Scientist: The target is HicA, the toxin of a toxin-antitoxin system from Planctomicrobium piriforme.

Target sequence: MVYQYIKDPRENEFLVQIGRTNQGDFIQLIHQPSGKERHIVGTKGRNVHKWQRQMMLEILAELDADKA

Starting antibody Fv: VH: QVQLQHSGGGLEQPGGSLRISCAASGFTFRYYAMSWVRQAPGKGLQWVSTILSGGSTTHYADSVRGRFTVSRDTSKNMVYLQMNSLRVEDTALYYCVKGLGFFGFWGQGTLVTVSS VL: DIQMTQSPATLSVSPGETVTLSCRASQSVSQFLAWYRHKAGQAPMILVSGASVRQSGAPARFSGSGYGTEFTLTITSLQSEDFAVYYCLQFSSYPRTFGQGTKVEVK

Modelled complex:
Amino acid sequence: MVYQYIKDPRENEFLVQIGRTNQGDFIQLIHQPSGKERHIVGTKGRNVHKWQRQMMLEILAELDADKA
Amino acid sequence: QVQLQHSGGGLEQPGGSLRISCAASGFTFRYYAMSWVRQAPGKGLQWVSTILSGGSTTHYADSVRGRFTVSRDTSKNMVYLQMNSLRVEDTALYYCVKGLGFFGFWGQGTLVTVSS
Amino acid sequence: DIQMTQSPATLSVSPGETVTLSCRASQSVSQFLAWYRHKAGQAPMILVSGASVRQSGAPARFSGSGYGTEFTLTITSLQSEDFAVYYCLQFSSYPRTFGQGTKVEVK
């Protein structure tokens, strides 16, 4: 039995914004249909894609919990 | 359901100080930036300030930078705007707003009047 | 600062008409553009965000379009509650800036 990872189609519903602050770069995610958001400041020199994915998964988990 | 309850506001003289407040409920406050937007009589909407969820990153319109300070208390789900060195042109209805720019929910506003 | 310019400033129309409001940015804001309806005595109501995504609670007669510097809001079959002032907002950069508003009034 092969275990496959399938991309969640809701990942296309996010608005992603990356910017600068006096405390470093920031990344923000907004799930547009629900209005749920996350952001993090000071990601300079860090793996921005890792933080983006973690915040996305948190929001998706919240959306699933809201349906339950 | 999201609720943003305003308090504070009122009449002040030029050069005076005033603090307005916003109590948030119905969402996970620590995840969200909060913003202030104002509307002077007969004028359009103007963004005033934003505070990020951690509380240490803030942004201000040029017209208020150095005079206004936005802050938050996550334990009480509160947002504050401390307004110092008030000017007549600060007279406006001040809205507390959920978010960085996706302003999906607005409070009803509190009136600040600055006149001698 | 990114200046947002709305046109027309005032629009006189009858109920049931279809209208298009315009918003222009002085530099690209990509898709970080929202539209609001502001009726006197009420808080502003979000209609569209991400330039084209109609928000929960916004009637289906509202639709947004655009990318970069030029954006439109279309209202089909105007209702009585649509006679109000409309604002666009860019949230691409700080400071956040609104357009000056378009007043939609009954002819």

Colleague: All structures and binding outcomes here are computational predictions, not laboratory measurements.

Scientist: With each chain numbered sequentially, the first design changes VH serine 53 to asparagine, glycine 99 to glutamine and leucine 100 to valine. What do the old residues touch?

Colleague: On the target, Ser53 hydrogen-bonds to His39, Gly99 grazes Glu37 and Leu100 rests against Gln28. The design underperforms in silico, so the parent sequence stays. Its placement on the target is uncertain, and no single mutation can be blamed.

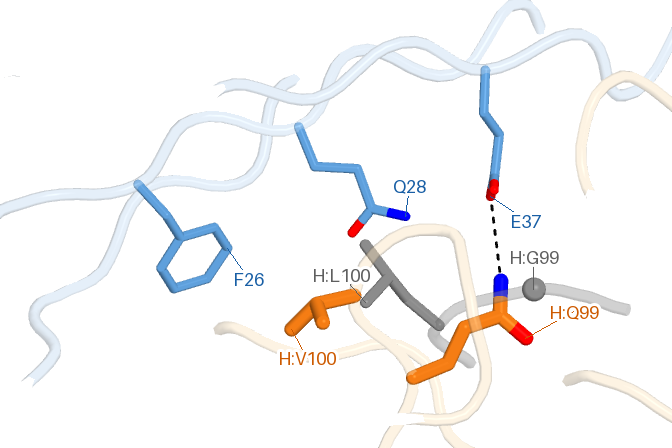
VH leucine 100 to valine and glycine 99 to glutamine near target Phe26, Gln28 and Glu37, with old side chains gray, new ones orange and target residues blue. Dashes in these pictures mark polar contacts in a single prediction; the text counts only contacts that most of the models share.

Scientist: What about VH tyrosine 31 to glutamate, serine 53 to asparagine and phenylalanine 102 to glutamine?

Colleague: Besides the Ser53 bonds, this involves Tyr31, against target Arg38, and Phe102, over target Ile30 and Gly35. Predicted affinity is lower. No reliable binding mode emerges, though a polar glutamine may cover the isoleucine poorly.

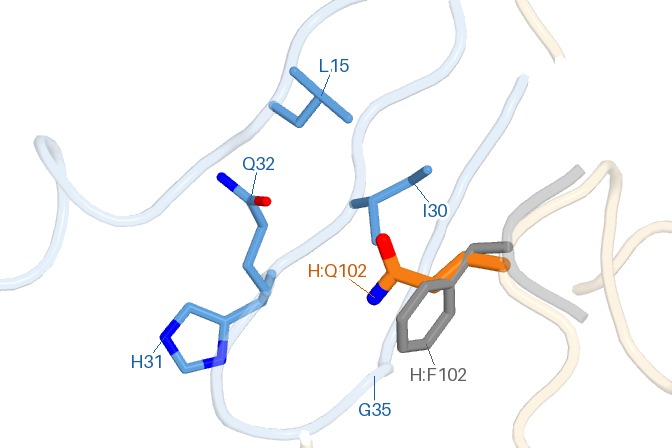
VH phenylalanine 102 to glutamine near target Ile30 and Gly35.

Scientist: And VH serine 53 to lysine, threonine 57 to glutamine and glycine 101 to serine?

Colleague: Ser53 holds target His39, Thr57 touches target Thr21 and hydrogen-bonds to Gln23, and Gly101 has no lasting partner. This design outperforms by a wide margin in silico and becomes the parent sequence.

VH Lys53 keeps the backbone bond to His39, bonds to that residue's backbone and lies against it. VH Gln57 meets target Gln23 and Gly24, while VH Ser101 hydrogen-bonds to target Gln17 and Gln28. Longer side chains and a new hydroxyl plausibly outweigh lost VL contacts with target Val16 and Gln17, but the credit is shared.

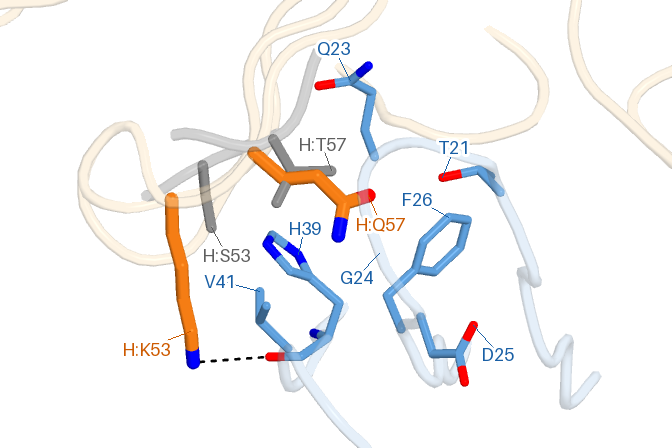
VH threonine 57 to glutamine and serine 53 to lysine near target Gln23, Gly24 and His39.

Scientist: From there, what happens with VH leucine 52 to aspartate, leucine 100 to serine and serine 101 to tyrosine?

Colleague: Both leucines touch target Phe26 and His39, and Ser101 bonds to the target's Gln17 and Gln28. Predicted affinity is much lower. The complex is poorly defined; I suspect polar replacements leave Phe26 uncovered, or tyrosine crowds the serine's space.

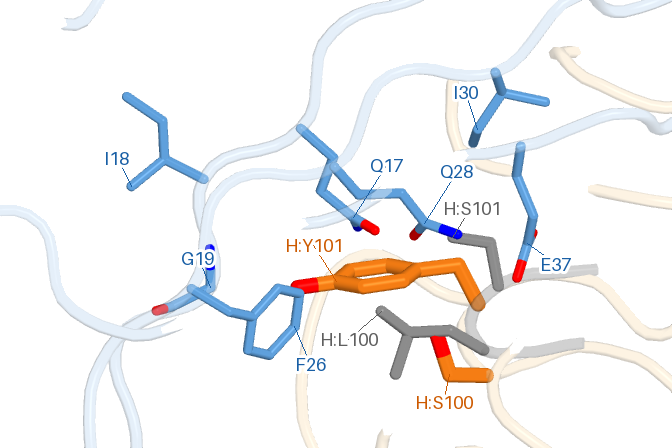
VH serine 101 to tyrosine and leucine 100 to serine, overlaid on the parent's pose near target Gln17, Phe26 and Gln28.

Scientist: How about VH glycine 99 to alanine with VL phenylalanine 91 to isoleucine?

Colleague: Gly99 just brushes target Glu37. Phe91 leans on target Leu15 and bonds through its backbone to Gln17. The pair underperforms heavily in silico, with no dependable pose. The loop may need glycine's flexibility, or Leu15 may favor a flat ring.

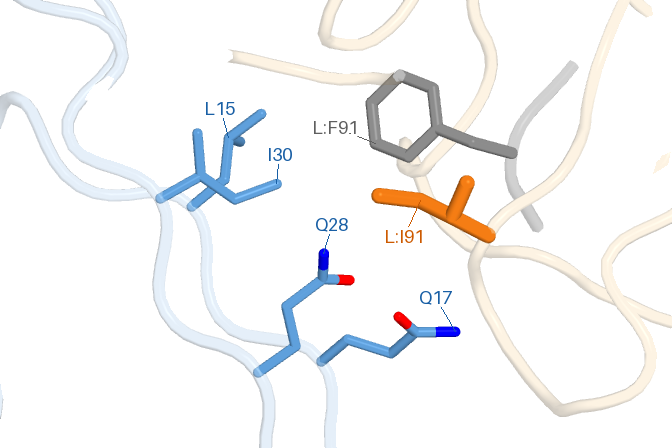
VL phenylalanine 91 to isoleucine near target Leu15 and Gln17.

Scientist: Suppose we change VH glutamine 57 to threonine, its original residue, and VL glutamine 55 to glycine.

Colleague: Gln57 lies along target Gln23 and Gly24, and Gln55 hydrogen-bonds to the backbone of target Gln32. Predicted affinity ends up far lower. VH Thr57 bonds to Gln23, but VL Gly55 has no steady partner, and neighboring contacts with target Thr21, Gln23 and Val41 disappear. Shortening both glutamines probably loosens opposite ends of the interface.

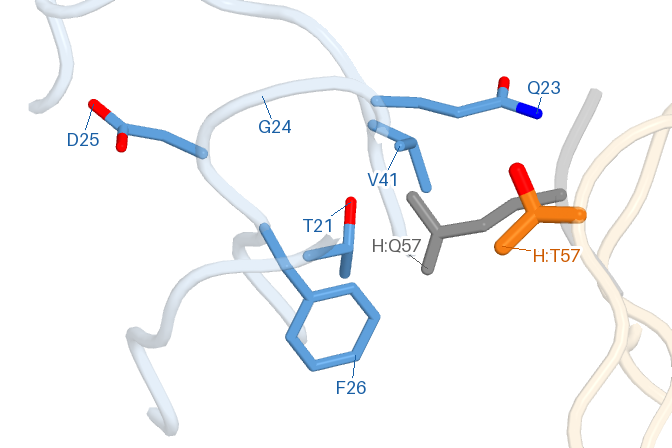
VH glutamine 57 to threonine near target Thr21, Gln23 and Gly24.

Scientist: Next come VH alanine 33 to aspartate, VL serine 49 to threonine and VL phenylalanine 91 to tyrosine.

Colleague: Ala33 skims target Glu37 and His39, framework Ser49 skims target Gln32, and Phe91 sits on target Leu15. In silico, this underperforms severely. The binding geometry is unresolved, though aspartate beside Glu37 could bring charge repulsion.

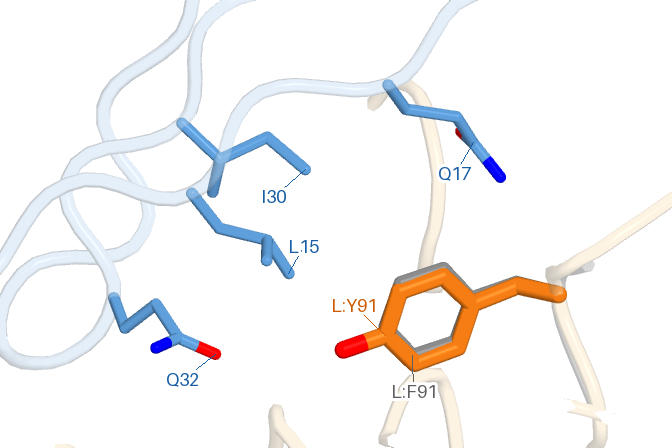
VL phenylalanine 91 to tyrosine, overlaid on the parent's pose near target Leu15 and Gln17.

Scientist: What of VH tyrosine 31 to aspartate with VL serine 49 to aspartate?

Colleague: Tyr31 lies against target Arg38, and Ser49 is at the fringe of target Gln32. Predicted affinity is much lower, and no trustworthy pose appears. An acid might seem a natural partner for arginine, but neither acid tried at VH 31 shows a benefit. The ring's broad surface may matter more, although other mutations accompany both.

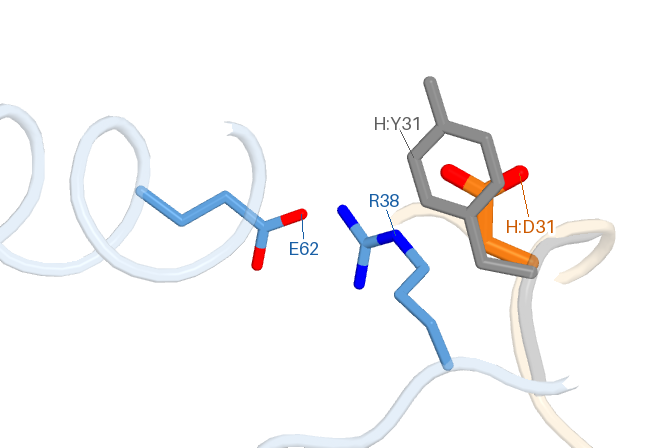
VH tyrosine 31 to aspartate, overlaid on the parent's pose near target Arg38 and Glu62.

Scientist: And VH alanine 33 to asparagine with VL phenylalanine 32 to leucine?

Colleague: Ala33 lightly touches target Glu37 and His39, while Phe32 covers target Leu15 and Gln17. The design underperforms greatly in silico and finds no clear placement. VH 33 may have little spare room, or leucine may cover less than the ring does.

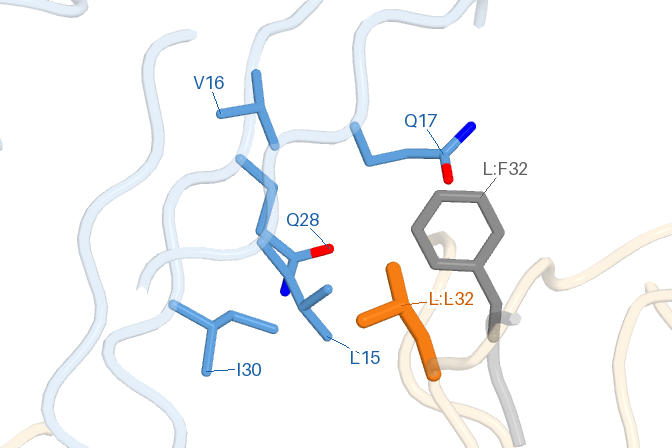
VL phenylalanine 32 to leucine near target Leu15, Val16 and Gln17.

Scientist: Consider VL glutamine 31 to tryptophan, valine 53 to leucine and glutamine 55 to methionine.

Colleague: Gln31 meets target Leu15, Val53 nestles against target Gln32 and Pro33, and Gln55 bonds to the Gln32 backbone. The result is a far lower predicted affinity. The pose is uncertain, but methionine cannot replace that hydrogen bond, and the added bulk may not fit.

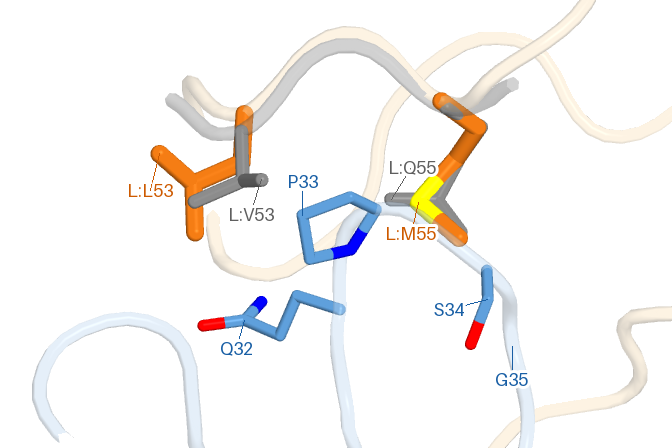
VL glutamine 55 to methionine and valine 53 to leucine near target Gln32 and Pro33.

Scientist: How does VH lysine 53 to asparagine with VH serine 101 to arginine fare?

Colleague: Lys53 grips target His39, and Ser101 links target Gln17 and Gln28. This one underperforms sharply in silico, without a settled binding mode. Arginine, like tyrosine earlier, may be too large at VH 101, and asparagine lacks lysine's reach.

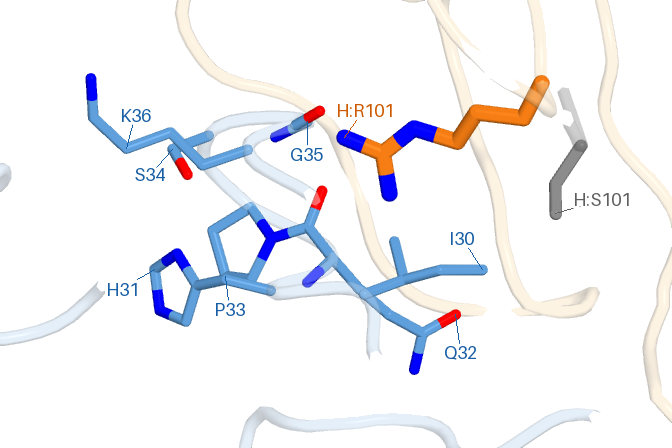
VH serine 101 to arginine, overlaid on the parent's pose near target Ile30, Gln32 and Gly35.

Scientist: What about VH phenylalanine 102 to tyrosine, VL glutamine 31 to aspartate and VL glycine 50 to proline?

Colleague: Phe102 covers target Ile30 and Gly35, Gln31 touches target Leu15, and Gly50's backbone bonds to target Gln32. Predicted affinity is far lower, with the arrangement left in doubt. Proline restricts the backbone and lacks an amide hydrogen, which could disrupt the Gln32 bond.

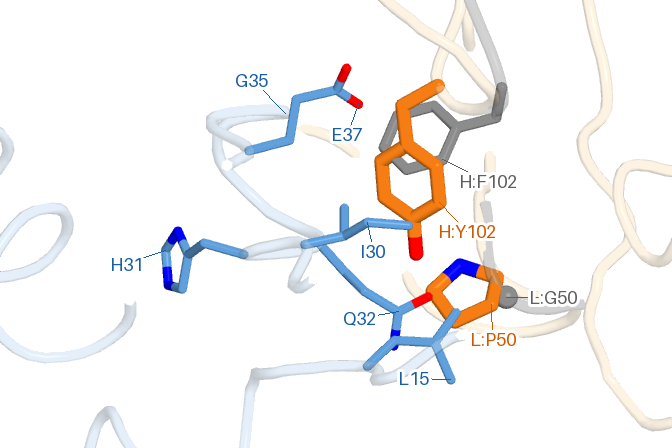
VH phenylalanine 102 to tyrosine and VL glycine 50 to proline, overlaid on the parent's pose near target Ile30 and Gln32.

Scientist: And VH phenylalanine 102 to serine, VL phenylalanine 32 to isoleucine and VL serine 92 to alanine?

Colleague: The rings cover target Ile30 and Leu15 respectively, while Ser92 only grazes target Gln17. The trio underperforms markedly in silico. No contacts can be read reliably, but removing both rings probably exposes that hydrophobic patch.

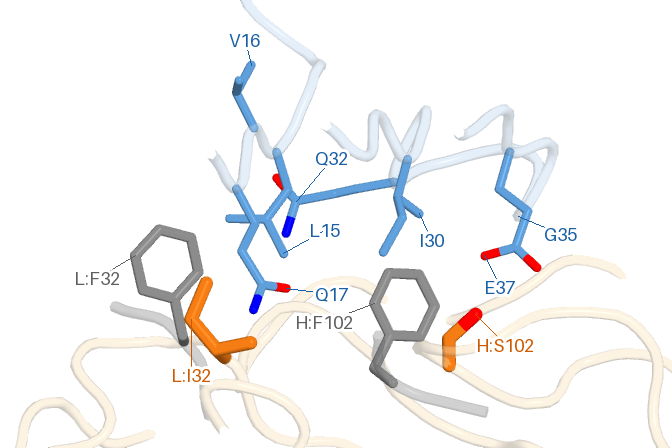
VH phenylalanine 102 to serine and VL phenylalanine 32 to isoleucine near target Leu15, Gln17 and Ile30.

Scientist: Then there are VH tyrosine 32 to asparagine, leucine 100 to tryptophan and phenylalanine 102 to leucine.

Colleague: Tyr32 rests on target Lys36 and Glu37. Leu100 contacts target Phe26, Gln28 and His39, with a backbone bond to Glu37, and Phe102 covers target Ile30 and Gly35. Predicted affinity is higher, and all three mutations enter the parent sequence.

VH Asn32 makes only glancing contact, and VH Trp100 keeps the same partners. VH Leu102 stays on Ile30 and adds a backbone bond to Glu37. VH Gln57 and Thr58 gain bonds to target Thr21 and Gln23 respectively. The new bonds may outweigh some lost packing and the approach of VH Lys98 to the like-charged target Lys36.

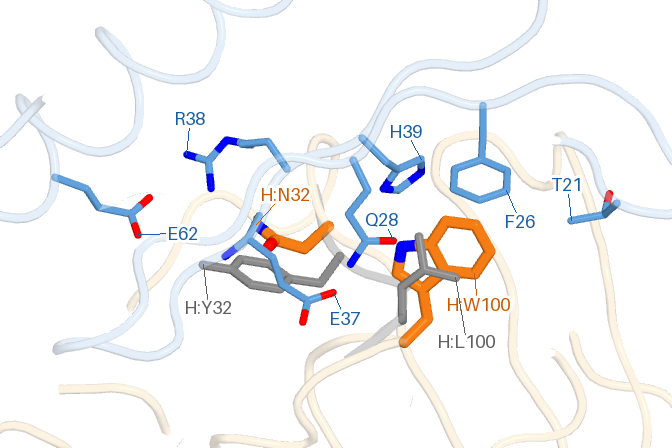
VH leucine 100 to tryptophan and tyrosine 32 to asparagine near target Phe26, Glu37 and His39.

Scientist: What follows from VH asparagine 32 to glutamine, VH tryptophan 100 to phenylalanine and VL phenylalanine 91 to leucine?

Colleague: Asn32 skirts target Glu37 to His39, Trp100 sits on target Phe26, Gln28 and His39, and Phe91 now touches both target Leu15 and Ile30. The design underperforms by a long way in silico. VH Gln32 gains a bond to the Glu37 backbone, and VH Phe100 keeps its partners. However, VL Leu91 loses both hydrophobic contacts, and VL Ser49 and Ser56 release the backbone of target Gln32 and Pro33. The weakened VL grip is a likely cause.

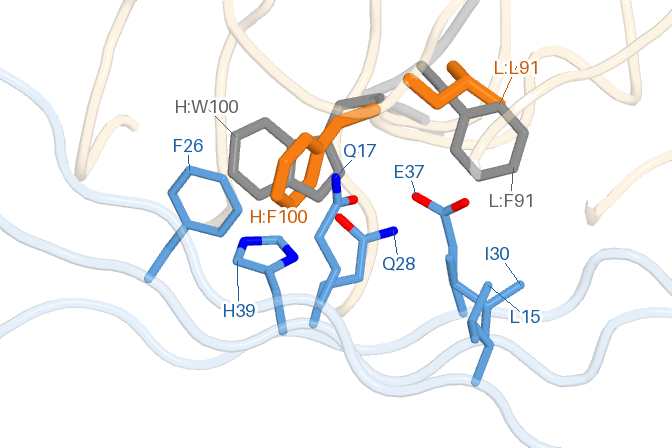
VH tryptophan 100 to phenylalanine and VL phenylalanine 91 to leucine near target Leu15, Phe26 and Ile30.

Scientist: And VH tryptophan 100 to leucine with VL tyrosine 94 to phenylalanine?

Colleague: Trp100 occupies the target's Phe26, Gln28 and His39 patch, whose edge Tyr94 only brushes. The pair outperforms in silico, giving a new parent sequence.

VH Leu100 retains the tryptophan's contacts, and VL Phe94 settles against target Thr21 and Phe26. VH Leu52 regains Phe26, VH Ser56 regains target Val41, and VH Gln57 bonds to the backbone of target Gly24, though VL Phe91 loses target Ile30. Shedding bulk and a hydroxyl may let the loops close around Phe26. Tryptophan was probably not essential to the earlier gain.

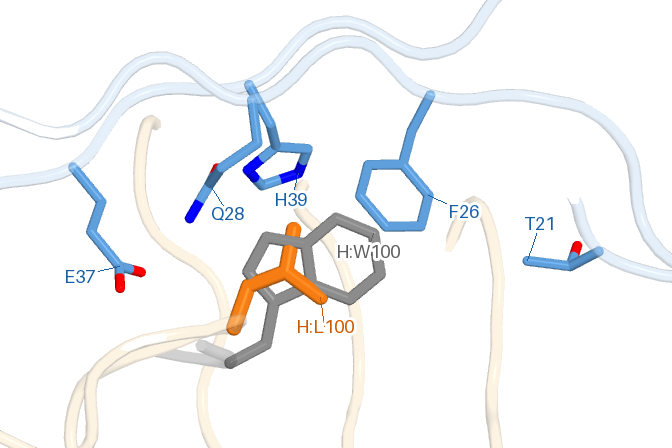
VH tryptophan 100 to leucine near target Phe26, Gln28 and His39.

Scientist: What about VH leucine 52 to asparagine, VH histidine 59 to arginine and VL phenylalanine 32 to leucine?

Colleague: Leu52 touches target Phe26 and His39, His59 touches target Thr21, and Phe32 covers target Leu15 and Gln17. Predicted affinity is much lower, and the docking is ambiguous. As before, a polar residue at VH 52 or a missing ring at VL 32 could cost hydrophobic contact.

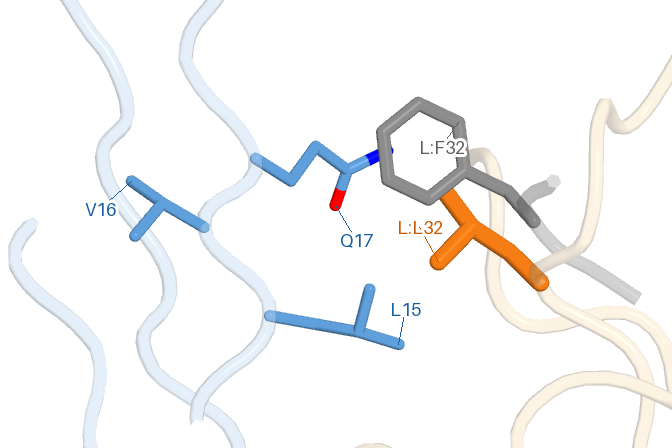
VL phenylalanine 32 to leucine near target Leu15, Val16 and Gln17.

Scientist: And VH glutamine 57 to leucine, VH leucine 100 to phenylalanine and VL serine 56 to threonine?

Colleague: Gln57 bonds to target Thr21 and Gly24, Leu100 lies on target Phe26, Gln28 and His39, and Ser56 bonds to the backbone of target Pro33. In silico, the design underperforms strongly. VL Thr56 preserves its bonds, and VH Tyr31 gains target Glu58. VH Leu57 touches target Gln23 and Val41 but forfeits the hydrogen bonds, VH Phe100 loses His39, and VH Leu52 and VL Phe94 leave Phe26. Those losses probably dominate.

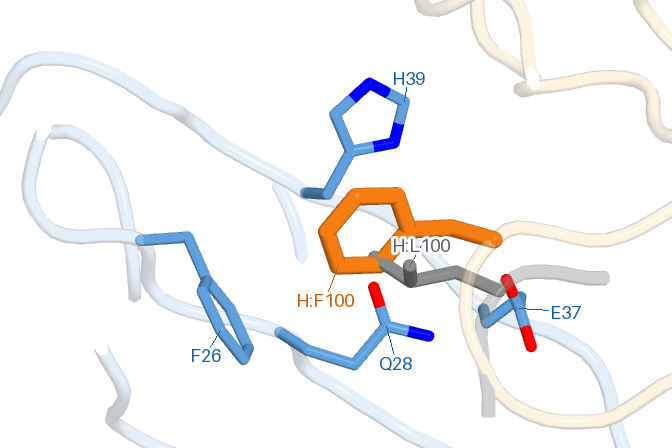
VH leucine 100 to phenylalanine near target Phe26, Gln28 and His39.

Scientist: Which design is best overall?

Colleague: The parent sequence carrying VH Asn32, Lys53, Gln57, Ser101 and Leu102 with VL Phe94. Its predicted affinity is far higher than the starting antibody's, and its interface is modelled with confidence.

Final sequence: VH: QVQLQHSGGGLEQPGGSLRISCAASGFTFRYNAMSWVRQAPGKGLQWVSTILKGGSQTHYADSVRGRFTVSRDTSKNMVYLQMNSLRVEDTALYYCVKGLSLFGFWGQGTLVTVSS VL: DIQMTQSPATLSVSPGETVTLSCRASQSVSQFLAWYRHKAGQAPMILVSGASVRQSGAPARFSGSGYGTEFTLTITSLQSEDFAVYYCLQFSSFPRTFGQGTKVEVK

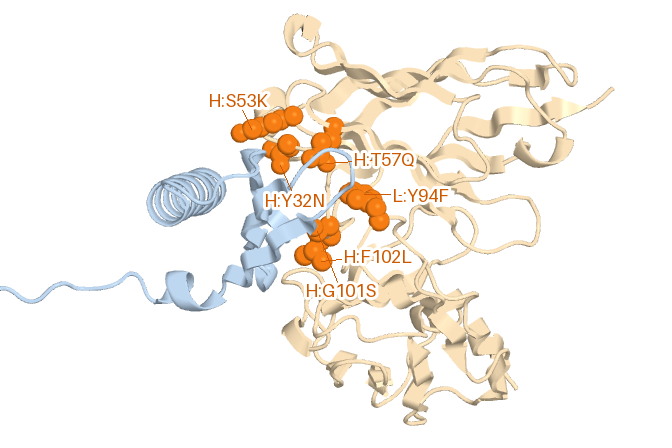
The final complex, with the target pale blue, the binder pale orange and side chains differing from the start as orange spheres.

Scientist: So what does this target want from a binder?

Colleague: The predictions favor hydrophobic cover on its strands: VH Leu52, VH Leu100 and VL Phe94 around target Phe26, VH Leu102 on target Ile30, and rings at VL 32 and 91 on target Leu15.

Around that cover, they favor hydrogen bonds: a small VH Ser101 to target Gln17 and Gln28, a long VH Lys53 to target His39, and VH Gln57 to target Thr21 and Gly24. The backbone of VH 100 to 102 holds target Glu37, while VL Ser49, Gly50, Gln55 and Ser56 hold target Gln32 and Pro33.

They disfavor polar residues at VH 52 or 102, bulk at VH 101, acids at VH 31, and losing the rings at VL 32 and 91 or the glutamines at VH 57 and VL 55. Since every design combines mutations, each preference remains an inference.